# A helical minibinder on ribosome-binding factor A

The surface that the binder covered on ribosome-binding factor A, from Gammaproteobacteria, ran from an N-terminal helix across the edge of a β-sheet to a C-terminal helix. It offered charged side chains, exposed backbone and patches of nonpolar surface. The binder was an 81-residue protein that faced this surface with two helices.

Target sequence: MPKEYARSERVAQMIIRHLAVILRNDVKDPRVSSLTVTDVEVTKDLRQAKVFVTTLSDDQVDIADTMEAVDKANGFLRRALAAVIDMRHCPSLIFSYDNSISEGARMSALIDKALNKRD

Starting binder sequence: MSEDKDELKLQKALLKQIKQNLKKFKILKEILRNVPSEEIEEILKLLKKRAKKFVKRYKRRFGYNPEIEELIEEFEELEKQ

Predicted starting complex, target first:
Amino acid sequence: MPKEYARSERVAQMIIRHLAVILRNDVKDPRVSSLTVTDVEVTKDLRQAKVFVTTLSDDQVDIADTMEAVDKANGFLRRALAAVIDMRHCPSLIFSYDNSISEGARMSALIDKALNKRD
Amino acid sequence: MSEDKDELKLQKALLKQIKQNLKKFKILKEILRNVPSEEIEEILKLLKKRAKKFVKRYKRRFGYNPEIEELIEEFEELEKQ
């Protein structure tokens, strides 16, 4: 039998591709349509997908407001995904903001201070 | 299509993060060879976790890239020290 993590991984990649297109093409709210999907984690039973999103825009972004908008759009996004995904049951979606890329600059500053302290 | 521009942005951001994490990891490993520091060891653990996460995301979205494989090998060599 195929390994469950291989199925979950394939579903995650399928969701990443389709959601990226849906966000750009089918969403009018600029707070939502400007988001980039960084990762998707799918449960072993394939019923839930945690979707990690971030902004790569130069603009300042109110993260709490953006995630509220995404949560309100969840039903629309899942229905749009269900229409294009080749599965009997489309996973439910849980959106989470991924600040790991933006935290890189803050982490660099902390490291630089630690290095300068040694002087 | 419009998604190509956003996909390229993400690809560049992930590669940049992997390179920056490896560069910082190298510097901090060199410092630890000269001066013990628990604070730096904690930061190395964070850099390692971040680098592994970014590599996983890159491979899942964009597949094979020989530059990423070279960075992974360099990271693994540094971990052995």

All structures and binding outcomes described here came from prediction, and none was measured. A script chose the changes, and each variant was built from and compared with the incumbent, the best design up to that point. Numbered positions in the changes always belong to the binder.

## Along the sheet and the C-terminal helix

The first variant changed E to L at position 7, K to R at position 9, L to M at position 10 and E to R at position 39. On the binder's first helix, E7 had grazed target A20, K9 had rested on target L56, and L10 had lain against target T36, T38 and L56. On the second helix, E39 had touched target A114. After these changes, the binder was predicted to bind more loosely, and the starting design was kept. The variant had no reliable placement on the target, so its contacts could not show which change was responsible.

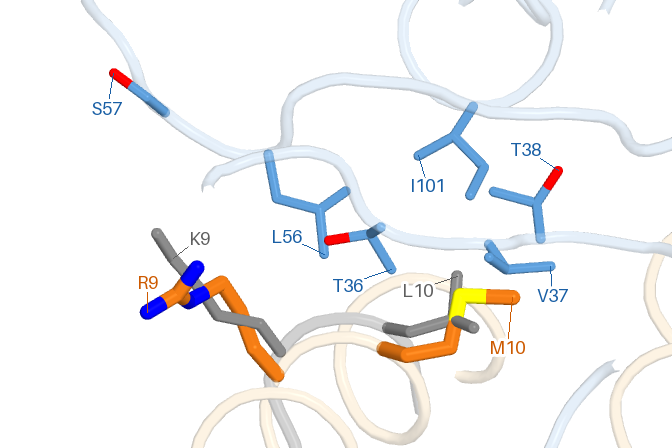
L to M at position 10 and K to R at position 9, with old side chains in gray, new ones in orange and target residues, including T36, T38 and L56, in blue. Here and below, any dashes link polar atoms that lie close in one sampled model; only those that persist from model to model count as bonds in the text.

The next variant changed L to E at position 14 and R to H at position 57. Binder L14 had only brushed target I101, whereas R57, on the second helix, had formed salt bridges with target D39 and D98 and a hydrogen bond with target S100. Modeling suggested that the binder lost affinity, and the pair was dropped. No convincing complex emerged. Histidine, shorter than arginine and mostly neutral, may have suited the aspartates poorly, although the new charge near an isoleucine could also have mattered.

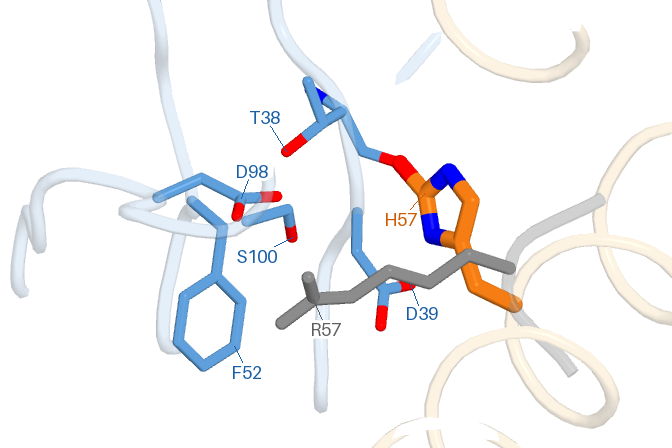
R to H at position 57, beside target D39, D98 and S100.

Another variant combined L to T at position 10, L to W at position 28, F to W at position 54 and R to K at position 57. Binder L10 and R57 had held the contacts already described, while L28 had met target I111 and F54 had covered target S100 and I101. Introducing the set was expected to lower binding, and it was not retained. The bound arrangement was uncertain. Bulky tryptophans might have crowded the interface, or lysine might have failed to span both aspartates, but neither effect was isolated.

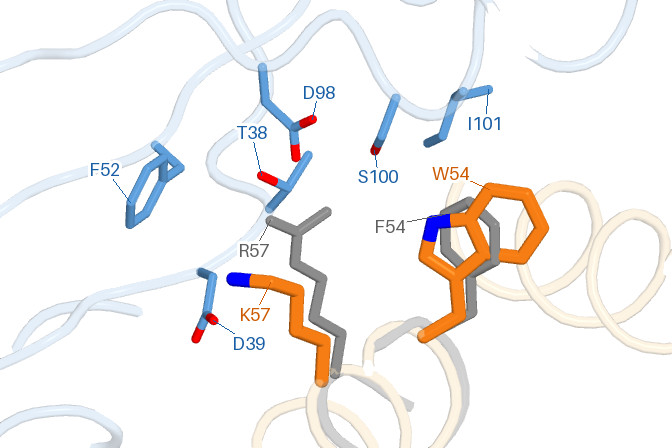
R to K at position 57 and F to W at position 54, overlaid on the earlier design's pose near target D39, D98, S100 and I101.

K to I at position 24 was then paired with F to V at position 54. Binder K24 had hydrogen-bonded to target S108 and leaned on target I111, and the ring of F54 had lain over target S100 and I101. After both changes, predicted binding was weaker, and the incumbent stood. The model could not place this variant with confidence. Valine may have been too short to replace the ring, though the loss of the lysine's polar tip was another possible cause.

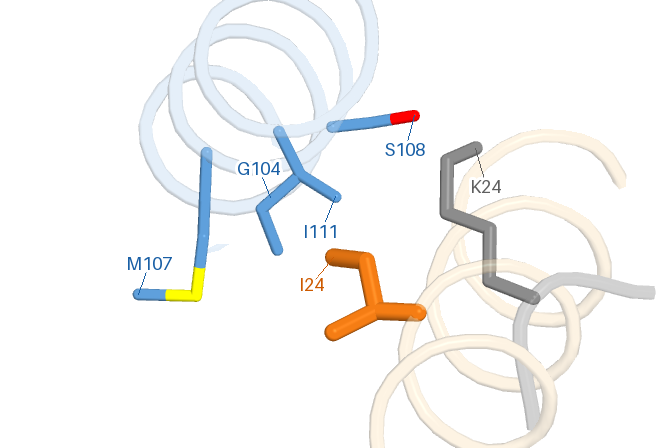
K to I at position 24, near target M107, S108 and I111.

The following variant changed L to K at position 10 and R to K at position 61. Binder L10 had sat against target T36, T38 and L56, while R61 had touched target I16 and donated a hydrogen bond to the backbone of target V37. Modeling indicated a loss of affinity, and neither change was kept. Again there was no dependable pose. One plausible cost was the charge at position 10, since an ammonium group gives up water reluctantly when it has no acidic partner.

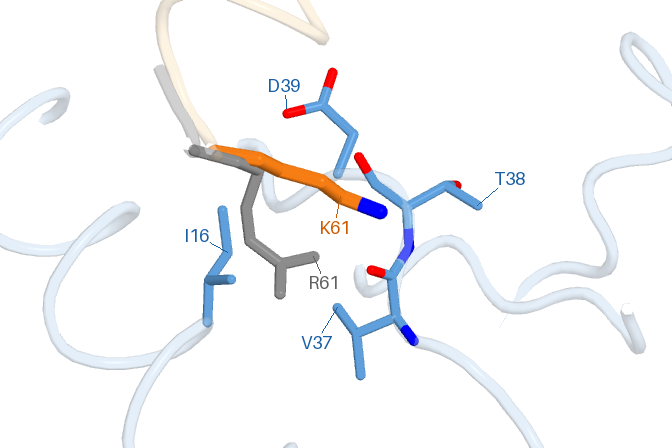
R to K at position 61, overlaid on the earlier design's pose near target I16, V37 and T38.

## The end of the binder's second helix

Four changes came together next: D to S at position 4, K to N at position 24, K to R at position 56 and R to K at position 60. Binder D4 and K56 had made no lasting contact, and K24 had met target S108 and I111. Binder R60 had formed salt bridges with target E9 and D39 and hydrogen-bonded to the backbone of target V40, while its own backbone bonded to target Q13. Introducing these changes was predicted to raise binding, and the variant became the incumbent.

Binder S4 now touched and hydrogen-bonded to target R24, and K60 reproduced the arginine's interactions. Binder N24 stayed on target I111 without the bond to S108, and R56 found no steady partner. Contacts of binder Q17 with target I101 and binder I31 with target L115 faded. The new bond at position 4 may have helped, but the gain belonged to the group as a whole.

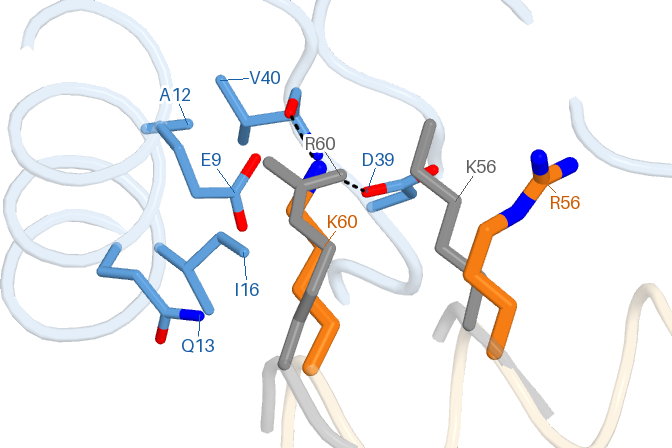
R to K at position 60 and K to R at position 56, with target E9, Q13, D39 and V40.

A single change followed, R to Q at position 61, where the arginine had touched target I16 and the backbone of target V37. After this change, the binder was predicted to bind tighter, and Q61 was carried forward. Glutamine kept the contact with target I16 and hydrogen-bonded to the backbone of target T38. Binder I31 also regained target L115, and binder K60 settled against target Q13. A neutral amide can both donate and accept hydrogen bonds, which probably suited the exposed edge of the strand.

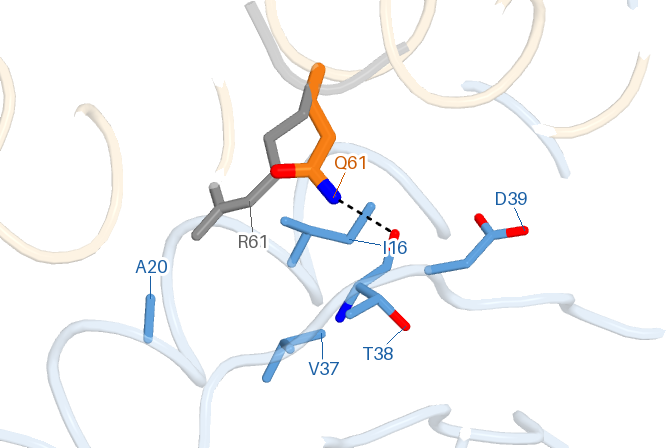
R to Q at position 61, beside target I16, V37 and T38.

The next change, Q to T at position 61, replaced that glutamine where it lay between target I16 and the backbone of target T38. Modeling suggested that affinity fell, so glutamine stayed. Threonine made no persistent contact with the target. Although polar, its short, branched side chain apparently could not cross a gap that both arginine and glutamine had spanned.

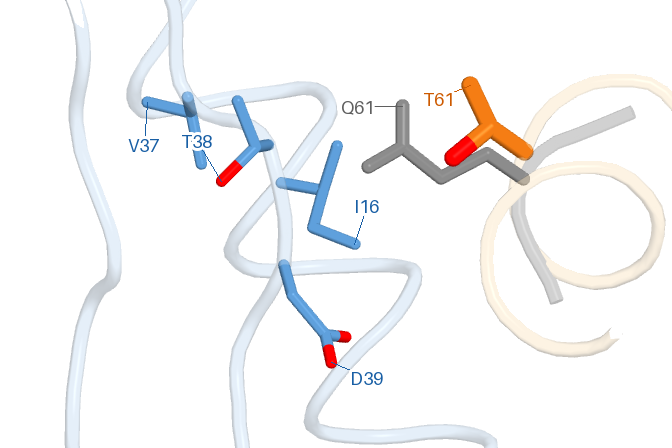
Q to T at position 61, with target I16, V37, T38 and D39.

## Around target I101

On the binder's first helix, Q to R at position 17 altered a residue that, in this incumbent, lay against target I101. Introducing arginine was predicted to lower binding sharply, and it was rejected. Binder R17 still touched target I101 and even added a hydrogen bond to its backbone, while binder K60 lost its close packing with target E9. These small shifts did not explain so large a decline.

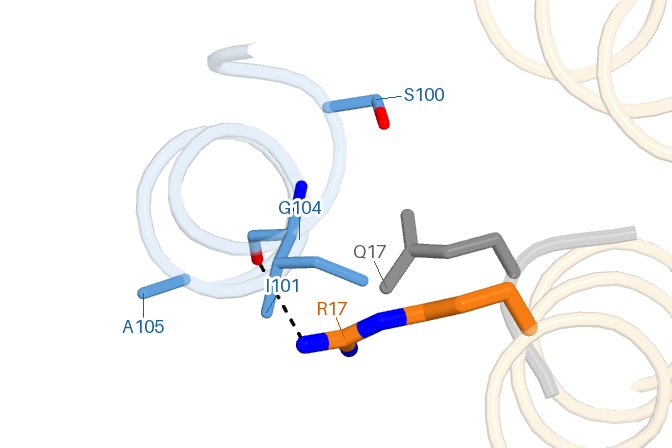
Q to R at position 17, near target S100, I101 and G104.

L to Q at position 10 was tried alone, replacing a leucine that rested on target T36 and T38. After the change, the modeled binder held more loosely, and leucine was retained. Glutamine kept the contact with target T38 and bonded to the backbone of target V37, but left target T36. Packing also lapsed between binder I31, F54 and K60 and target L115, I101 and E9, respectively. The threonines' methyl groups seemed to favor a nonpolar neighbor, and an added hydrogen bond did not compensate.

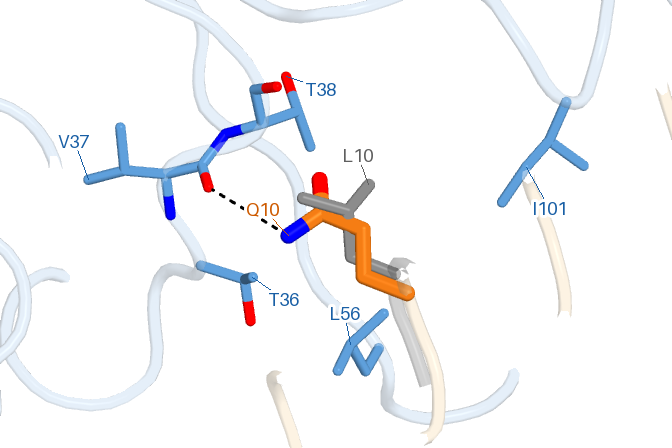
L to Q at position 10, beside target T36, V37 and T38.

F to I at position 54 removed the aromatic ring that had been next to target S100 and I101. Modeling pointed to reduced affinity, and phenylalanine remained. Isoleucine had no stable contact with the target. Binder R57 lost its hydrogen bond to target S100, and binder K60 its packing with target E9 and Q13. New contacts appeared from binder L14 to target I101 and binder R57 to target T38, along with a salt bridge from binder R56 to target E41. The ring's reach and flat shape may have helped seat the second helix in a way these contacts could not replace.

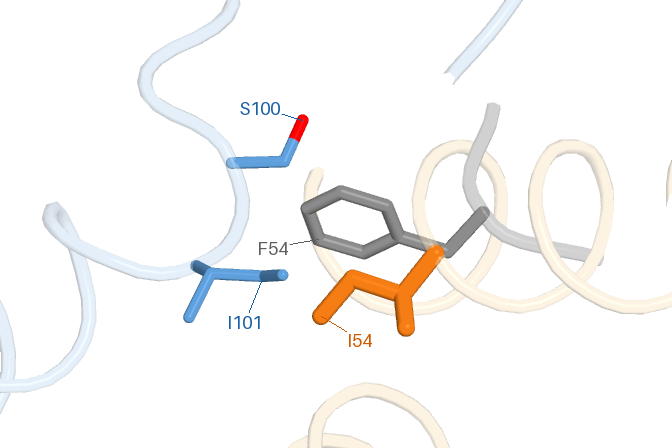
F to I at position 54, with target S100 and I101.

## The binder's first helix and the rim of the site

D to K at position 6 came with L to I at position 22. Binder D6, initially in a salt bridge with target R24, by now only skimmed it, and L22 had no regular contact. Introducing the pair was expected to strengthen binding, and both changes entered the incumbent. Binder K6 hydrogen-bonded to the backbone of target S33 and L35, and binder K9 gained a bond to the backbone of target L56. Binder I22 remained unengaged. Lysine's reach toward backbone carbonyls offered the likelier explanation, although it was not tested alone.

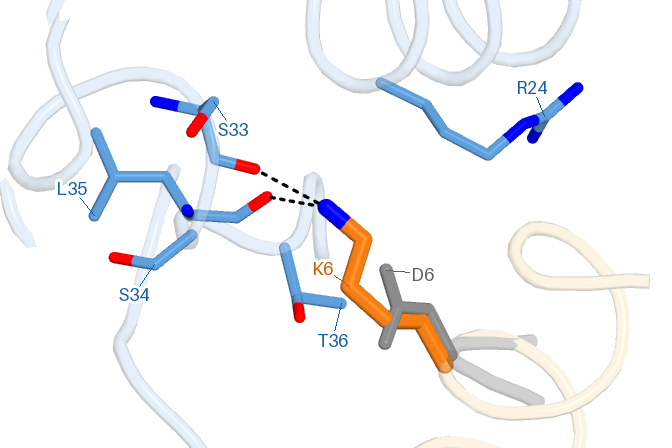
D to K at position 6, near target R24, S33, S34 and L35.

At opposite ends of the site, a variant changed I to K at position 40 and K to H at position 60. Binder I40 had made glancing contact with target A114. Binder K60 had paired with target E9 and D39, lain along target Q13 and I16, and bonded to the backbone of target V40. After these changes, predicted binding was far weaker, and both were discarded. No trustworthy pose was found. Histidine probably lacked the length and charge that arginine and lysine had shared, though position 40 could have contributed.

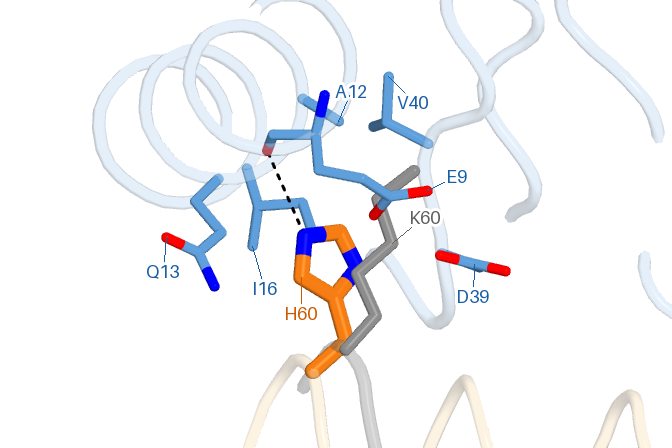
K to H at position 60, among target E9, Q13, D39 and V40.

A to Q at position 13 enlarged a small side chain that touched target I101. Modeling suggested that the binder retained about the same affinity, and the incumbent kept its alanine. Glutamine also met target I101, while binder L10 lost contact with target L56. The site appeared to have room for the longer side chain without rewarding it.

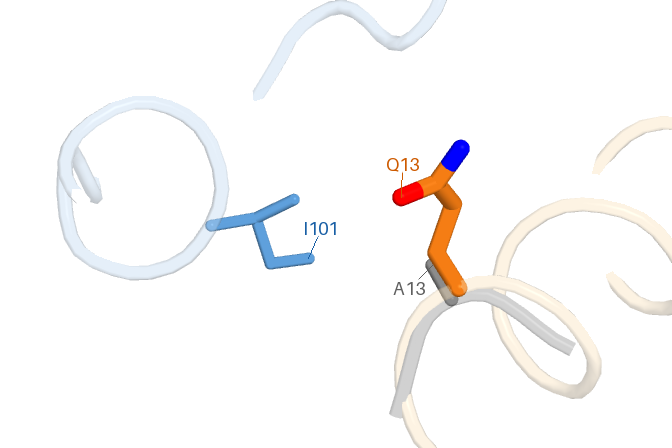
A to Q at position 13, beside target I101.

L to F at position 10 was combined with L to E at position 28. Binder L10 had contacted target T36, T38 and L56, and L28 had nestled against target I111 and L115. Introducing both was computed to lower binding, so the leucines stayed. Phenylalanine kept the old partners and also reached target I101, but glutamate scarcely met target I111 and L115. A carboxylate facing that nonpolar patch was a plausible cause, though a cost from the larger ring could not be excluded.

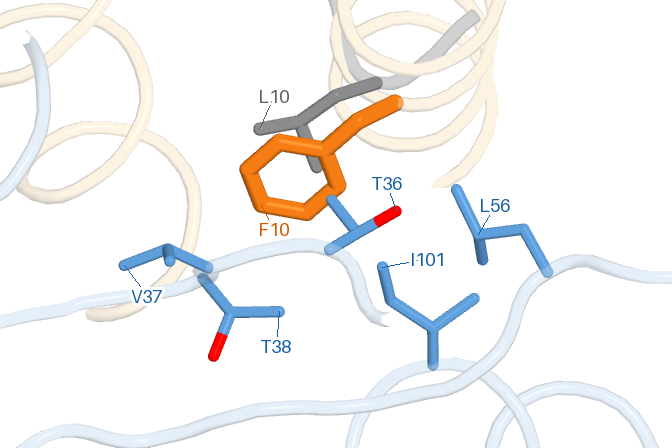
L to F at position 10, with target T36, T38, L56 and I101.

In the binder's N-terminal loop, E to W at position 3 replaced a glutamate that had lain against target R24 in a salt bridge. After this change, the binder was predicted to bind tighter, and the variant became the incumbent. Tryptophan rested on target R17 instead. Binder Q61 lost its hydrogen bond to the strand, by then directed at the backbone of target V37. An indole offers a broad face to an arginine side chain, and this may have been worth more than a salt bridge at the rim.

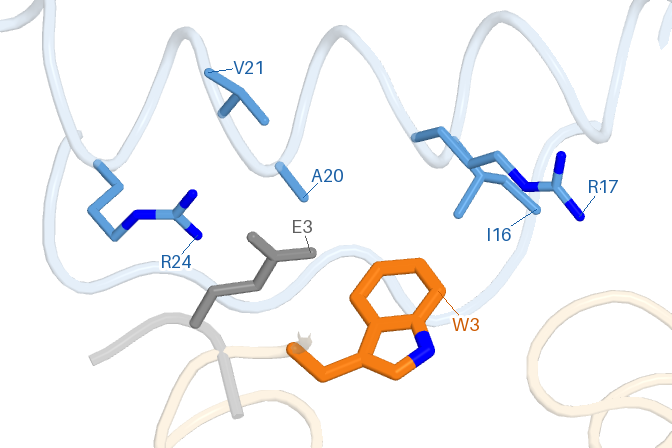
E to W at position 3, near target R17, A20 and R24.

## The whole interface

That incumbent was the best design overall, with a confidently modeled interface and predicted binding far better than at the start. It carried W3, S4, K6, I22, N24, R56, K60 and Q61 as its new residues.

Final binder sequence: MSWSKKELKLQKALLKQIKQNIKNFKILKEILRNVPSEEIEEILKLLKKRAKKFVRRYKKQFGYNPEIEELIEEFEELEKQ

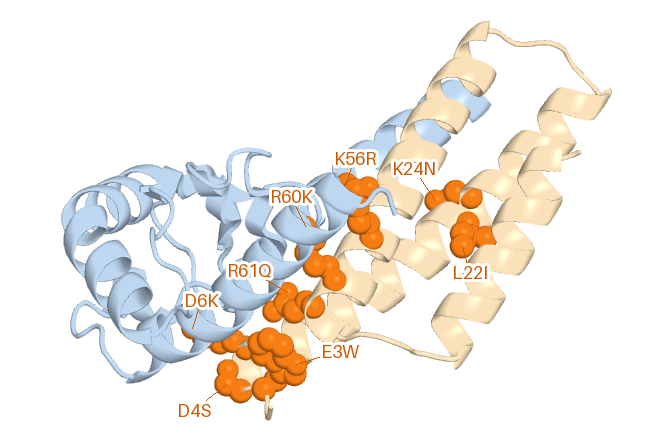
The final complex, with the target in pale blue, the binder in pale orange and side chains that differ from the start as orange spheres.

The predictions favored long, positive side chains facing target E9, D39 and D98: arginine at binder position 57 and lysine or arginine at 60. They favored leucine at 10 over target T36 and T38, phenylalanine at 54 beside target S100, and glutamine at 61 against target I16. Binder L28, I43, L46 and L47 covered the nonpolar patch formed by target M107, I111 and L115. At the rim, tryptophan at 3 was favored on its own, while serine at 4 and lysine at 6 were favored only in company with other changes.

The predictions disfavored threonine at 61, isoleucine at 54, glutamine at 10 and especially arginine at 17. Less directly, they argued against histidine at 57 or 60 and an acid at 28. On this surface, matching each patch in reach and polarity appeared to matter more than simply adding a hydrogen bond.